Designing a minibinder against a NifU family SUF system protein

The target is the SUF system FeS assembly protein, NifU family, from Thermotogota.

Target sequence, possibly a single domain of the protein: MSVEDLYSEFILYHYKNSPYKGVLEDATNDEEGKNLSCGDQIHVYVKFNDNKIETISFDGHGCAISMASASIMAETLSGKSVEEARLIMEEFFKMLKGENHNLDILGDAAIFDNVKRFPMRVKCASLAWRTLERIIDEREQKKAGE

Starting binder sequence: QRESRREEFRREMRLYMRRKLREILAQSGGPDLDWDSVMRFIRSERLGSGLAHMIIRILEFEEDQ

Predicted starting complex, target first:
């Protein structure tokens, strides 16, 4: 067993066994994301409670990287405040761009640092996180107009 | 129910990944999953920061028992 096998085992474990996969019946917000380059399709569900992300789930079909990234996103950001979630998401996107970033707040999401040199893998890893960003942005715009 | 499934997933994943890491270290002649053996492995394989970070998190998981 090689070092590359640890990366693959972690990704496949999330891909095959995610407890975050499934429609969230009590979601307050949801959004669909598509990666047209590889045909990945994801649906992200969020239950907000005031400024807190009570829980996240996802559904869809795609490569192991995109599905595992959605699973890890849901695990990392469920229970966080919206403010904390935005900080973590910002660090995640900086990591994928090859910029300085904070590994500690990323937790297990830091594993995707190794895809930054592969543009197609970067799109896969970012799909769920960009979808959640749209959910948060749209919710904040709606609250501001009320 | 949902929280219980998620807690079980995290525990089982931690145990699975620790077993895999131990198998890799055993191939290198390191008998135990300890800090010195893991850090030596990270350095000798010149692991990138993301993978090194994941391995460190696998090692630290024992503190949650």
């Amino acid at each position: 067993m090689s070092v590359e096998d640890l990366y693959s085992e972690f990704i496949l474990y999330h891909y095959k066994n995610s407890p975050y996969k499934g429609v969230l019946e009590d979601a307050t917000n949801d959004e669909e994301g598509k990666n047209l380059s590889c045909g990945d399709q994801i649906h992200v569900y969020v239950k907000f409670n005031d400024n807190k992300i009570e829980t996240i789930s996802f559904d869809g079909h795609g490569c192991a990287i995109s599905m595992a990234s959605a699973s890890i996103m849901a695990e990392t950001l469920s229970g966080k405040s919206v403010e904390e979630a935005r900080l973590i998401m910002e660090e995640f996107f900086k990591m994928l761009k090859g910029e300085n970033h904070n590994l500690d707040i990323l937790g297990d999401a830091a594993i995707f640092d190794n895809v930054k040199r592969f543009p197609m893998r970067v799109k896969c890893a970012s799909l769920a996180w960009r979808t959640l960003e749209r959910i948060i942005d749209e919710r904040e715009q709606k609250k501001a107009g009320e | 129910q949902r929280e219980s499934r998620r807690e079980e997933f995290r525990r089982e994943m931690r145990l699975y990944m620790r077993r895999k890491l131990r198998e890799i270290l055993a191939q290198s002649g390191g008998p135990d999953l300890d800090w010195d053996s893991v850090m030596r492995f990270i350095r000798s394989e010149r692991l990138g920061s993301g993978l090194a970070h994941m391995i460190i998190r696998i090692l630290e998981f024992e503190e949650d028992q």

All structures and binding effects described here come from computation, and none has been measured.

1. R6Y is flagged as a change that probably leaves predicted affinity where it is. In the starting design, which is the first parent, R6 on binder helix 1 lies against target P19 and Y20 and hydrogen bonds to target T55 and the backbone of I56. Tyrosine keeps the packing and gives up the hydrogen bonds, while binder R2 comes into contact with T55. Either those bonds are worth little or the new packing offsets their loss. The parent keeps R6.

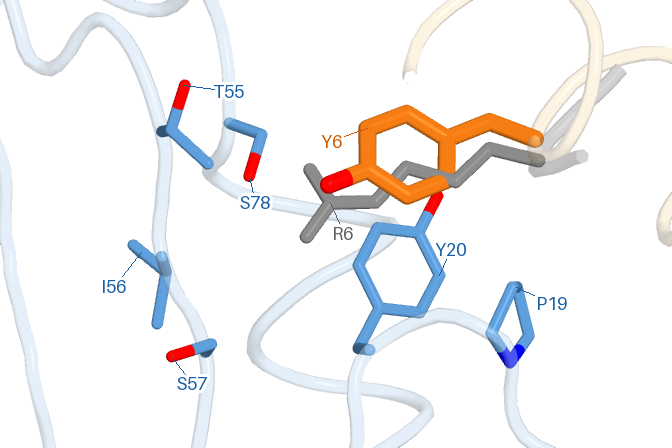
R6Y near target P19, Y20, T55 and I56, with the old side chain in gray, the new one in orange and target residues in blue. Only one of the repeated predictions is pictured each time, with dashes for its possible hydrogen bonds; the text follows the consensus of the predictions, so the two can differ.

2. The F9L change is predicted to hurt binding. The phenyl ring of F9, on binder helix 1, spans target Y13, H14, N17 and P19, where a helix runs into a loop. Leucine reaches only P19, and binder M13 loses its contact with target F10. Binder R6 gains hydrogen bonds to target S57 and the P19 backbone, apparently without making up the difference. Leucine is still hydrophobic, so the likely problem is the loss of a broad, flat surface. F9 stays.

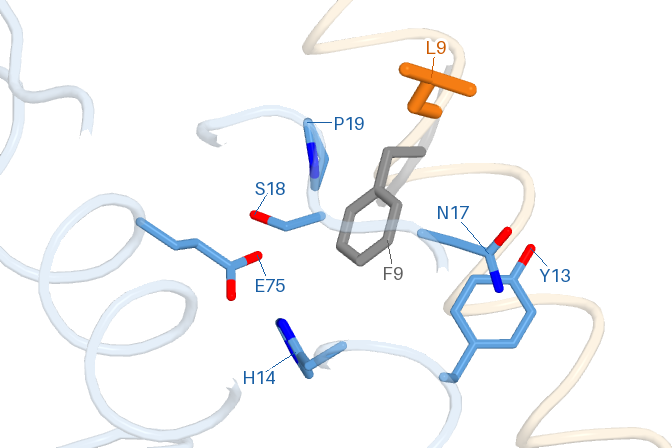
F9L with target Y13, H14, N17 and P19.

3. If G50S is engineered into this binder, the target is expected to hold it about as tightly as before. G50, on binder helix 3, only grazes target A110, I111 and D113. Serine adds a small side chain that rests against D113, but binder S49 loses its hydrogen bond to that aspartate and binder H53 loses contact with A110. This looks like an even trade, and the change is not kept.

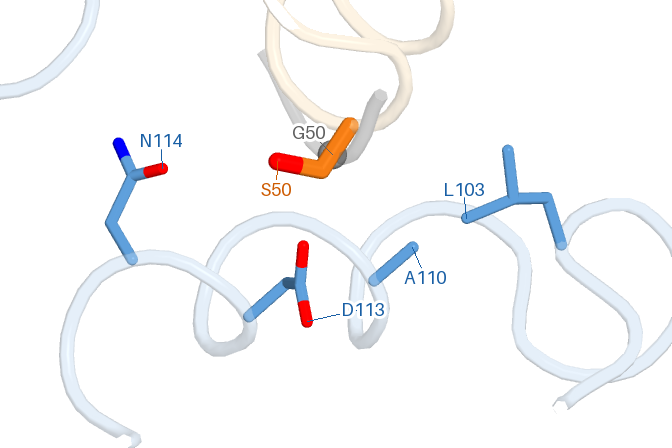
G50S beside target A110 and D113.

4. Where Y16F is made, the binder's modelled affinity is preserved. Y16, on binder helix 1, sits against target E9 and Y13 and hydrogen bonds to E9. Phenylalanine retains the ring contacts but has no hydroxyl to make the bond, and binder M17 also loses touch with E9. Because the two side chains differ only by that hydroxyl, this is fairly clean evidence that it adds little in the model. The parent is unchanged.

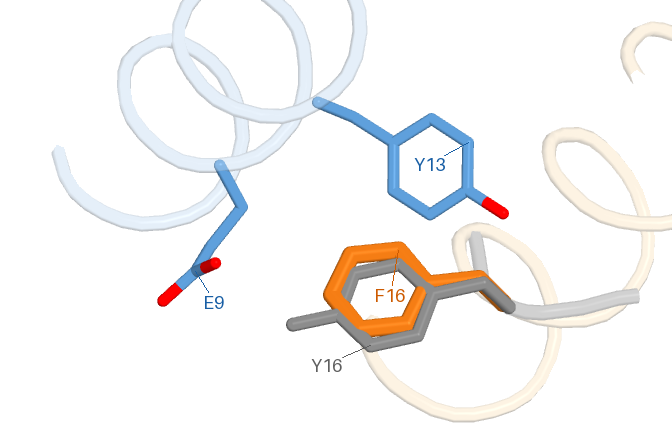
Y16F next to target E9 and Y13.

5. R10L in the binder is expected to leave affinity for the target intact. R10, on helix 1, hydrogen bonds to target Y20 and leans against target E75. Leucine keeps only the E75 contact, and binder R6 also loses its hydrogen bonds to target T55 and I56. Such bonds can be worth little, since polar groups must give up water to form them, and that may be the case here. R10 remains.

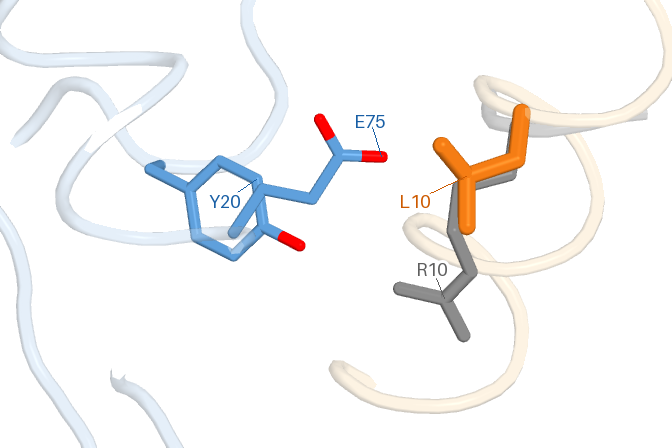
R10L with target Y20 and E75.

6. Per the model, binding after R5N moves neither up nor down relative to the parent. R5, early in binder helix 1, rests on P19 in a target loop, and the shorter asparagine hardly reaches it. That contact appears to carry little weight, and the change is set aside.

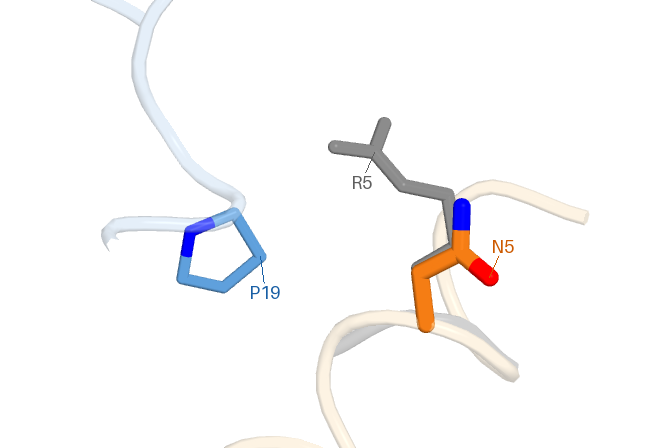
R5N beside target P19.

7. The prediction flags R5Q as a possible no-op for affinity. Glutamine is one methylene longer than asparagine and keeps the contact that binder R5 makes with target P19. Taken with the previous step, this suggests that neither the positive charge nor a close fit against the proline matters much here. The parent keeps its arginine.

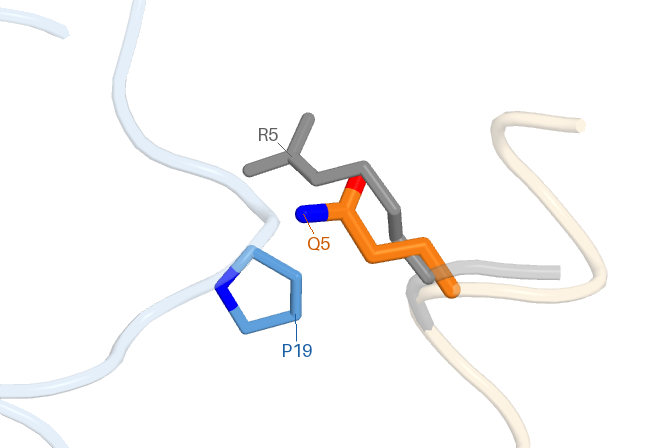
R5Q beside target P19.

8. The F41L change is predicted to help binding. F41, on binder helix 2, touches V3 near the N-terminal end of the target, and leucine does the same. The contacts therefore do not explain the gain. One possibility is that a smaller aliphatic side chain fits better between the valine and the binder's own helices. F41L is carried forward in the new parent.

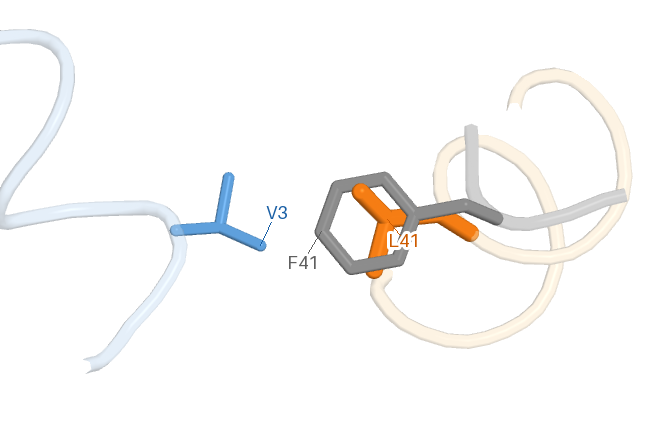
F41L next to target V3.

9. With E12R engineered in, the target is predicted to find the binder much the same partner. Position 12 on binder helix 1 only brushes target Y13, whether it holds glutamate or arginine. Farther along, binder Q27 loses its hydrogen bond to the backbone of target M1. A tolerated charge reversal is what you would expect at the fringe of an interface. E12 stays.

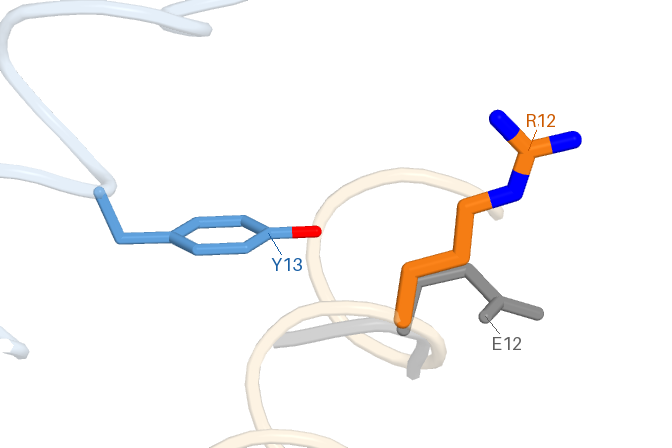
E12R near target Y13.

10. Where E45H is made, computed affinity holds steady. E45, on binder helix 2, lies against target V3, as does the histidine, while binder L51 shifts from target V3 to Y7. A valine side chain offers no charge or hydrogen bond partner, which may be why these different polar residues serve about equally. The change is not adopted.

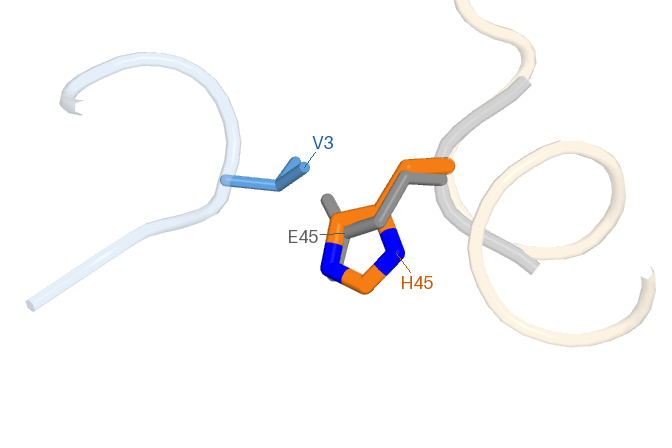
E45H with target V3.

11. R10H is expected to leave the binder's affinity about the same. Binder R10 hydrogen bonds to target Y20 and touches target E75, whereas histidine hydrogen bonds to E75 and lets go of Y20. Arginine, leucine and histidine all stay in contact with E75 and fare alike, so the bond to Y20 seems dispensable. The parent retains R10.

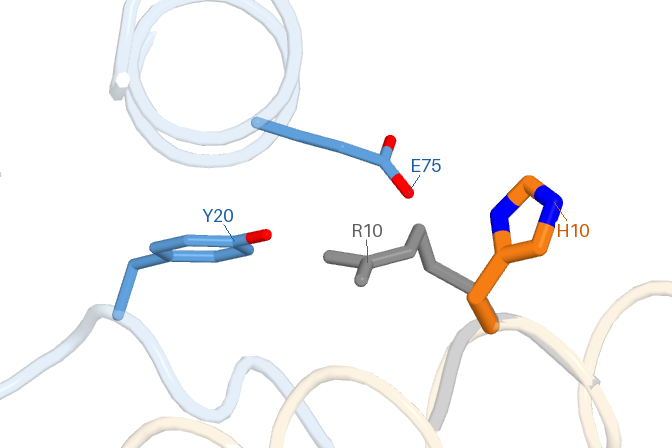
R10H near target Y20 and E75.

12. Per the model, L47Y moves binding downward from the parent. L47 sits in the binder loop between helices 2 and 3 and nestles against target V3, which binder L41, E45 and L51 also touch. Tyrosine makes no lasting contact with the target. Plausibly the long, rigid ring cannot fit where leucine does, leaving the valine less well covered. L47 stays.

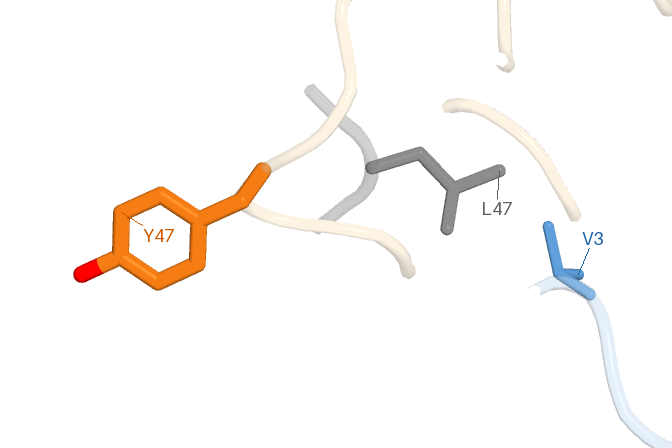
L47Y beside target V3.

13. M13T is flagged as probably neutral for predicted affinity. In the parent, M13 on binder helix 1 contacts F10 and Y13 on a target helix. The smaller threonine still reaches both, while binder R6 gains a hydrogen bond to target S57 and binder F9 picks up target S18. Methionine's full length seems unnecessary for meeting these aromatic residues, but threonine brings no clear benefit and is not kept.

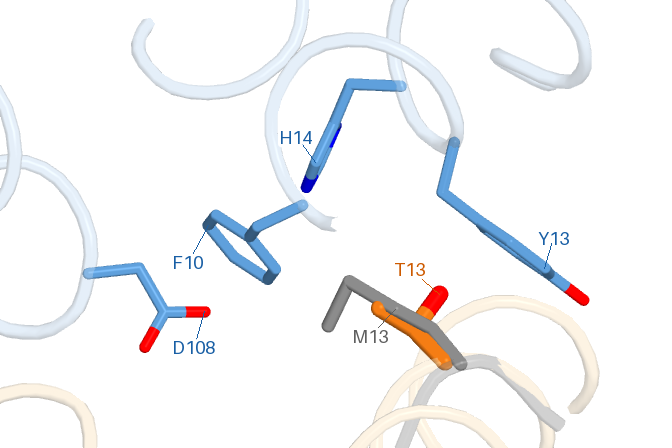
M13T with target F10, Y13 and H14.

14. The F9Q change hurts modelled binding. Like leucine, glutamine at binder position 9 keeps target P19 and loses Y13, H14 and N17. Elsewhere, binder M13 leaves target F10, binder Y16 no longer lies against target E9, and the binder G50 backbone loses its hydrogen bond to target D113. New contacts from binder R6 and Q27 do not compensate. With a nonpolar and a polar replacement both falling short, the aromatic ring's coverage is the likely requirement. F9 is retained.

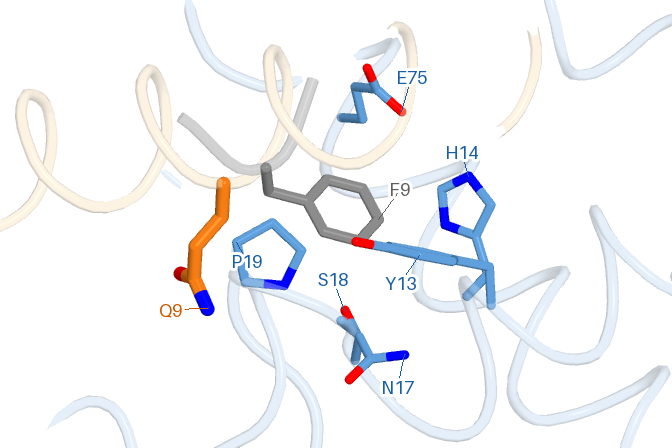
F9Q among target Y13, H14, N17 and P19.

15. If R14Y is engineered into the binder, the target is predicted to find it a tighter partner. R14, on binder helix 1, forms a salt bridge with target D108. Tyrosine instead lies against D108 and hydrogen bonds to it. Binder R10, a helical turn away, drops its bond to target Y20 and now forms salt bridges with target E75 and D108, while binder F9 adds contact with target S18. A reasonable reading is that tyrosine adds packing while R10 takes over the charge pairing, though these effects cannot be separated. R14Y joins F41L in the new parent.

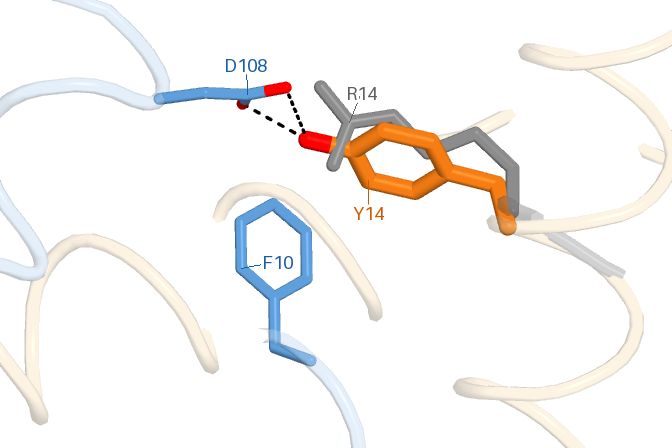
R14Y with target F10 and D108.

16. Where R5L is made, predicted affinity is preserved. In this parent, binder R5 both touches target P19 and hydrogen bonds to its backbone. Leucine cannot make that bond and only skims the proline. As with asparagine and glutamine, the result suggests that position 5 contributes little. The change is left out.

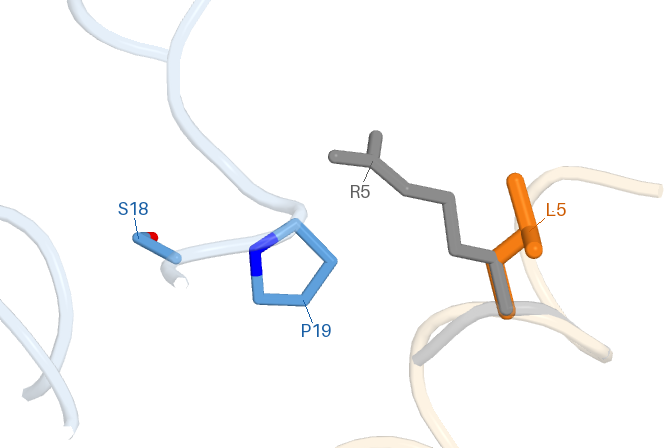
R5L near target S18 and P19.

17. R6P in the binder is expected to leave affinity intact. Proline keeps contact with target Y20 but gives up target P19 and the hydrogen bonds to T55 and I56, and binder R2 loses its salt bridge with target D26. Proline usually disrupts a helix, but may be tolerated this near the start of one. Together with R6Y, this points to the polar contacts at this end of helix 1 being dispensable. The parent keeps R6.

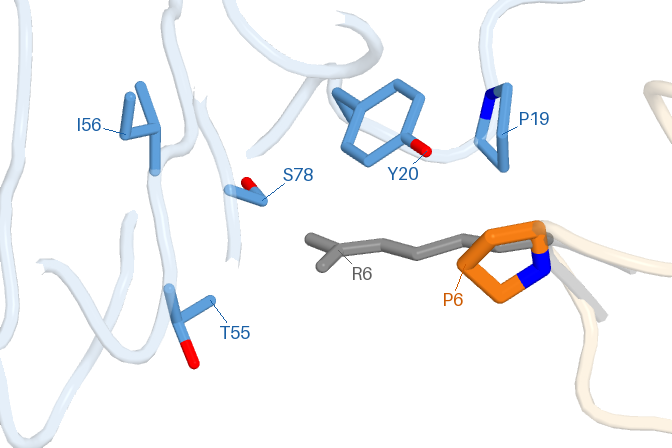
R6P with target P19, Y20, T55 and I56.

The best design carries F41L and R14Y. It is predicted to bind far better than the starting design, and its interface is modelled with confidence.

Final binder sequence: QRESRREEFRREMYLYMRRKLREILAQSGGPDLDWDSVMRLIRSERLGSGLAHMIIRILEFEEDQ

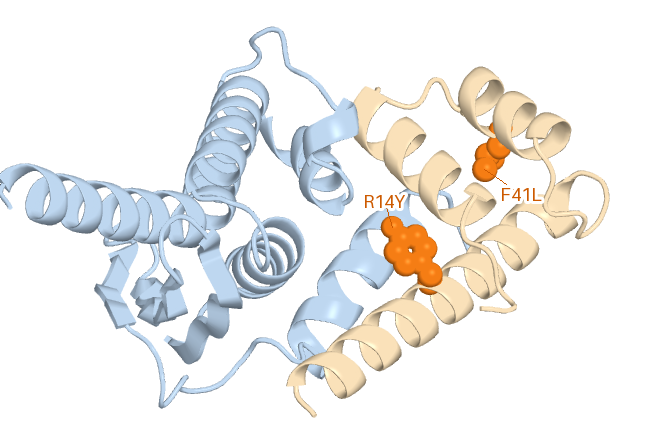
The final complex, with the target in pale blue, the binder in pale orange and the changed side chains, Y14 and L41, as orange spheres.

The predictions favor an aromatic ring at binder position 9, broad enough to cover target Y13, H14, N17 and P19. Around target V3 they favor aliphatic side chains, with leucine preferred over phenylalanine at binder position 41 and over tyrosine at 47. At the target's acidic E75 and D108, they favor binder Y14 for packing and hydrogen bonding, with R10 nearby supplying positive charge. R10 tolerates replacement before Y14 is present, but do not assume it still does afterward.

Binder M17, I24, M54 and I55 provide further hydrophobic contact around target L6, F10 and I111, and binder R57 pairs with target D108, though no step tests these positions directly. Binder positions 13 and 16 accept changes that preserve their packing, and 5, 6, 12, 45 and 50 are indifferent to those tried. For predicted affinity, the things to avoid are replacing the ring at position 9 with a smaller side chain and placing aromatic bulk at 41 or 47, against target V3.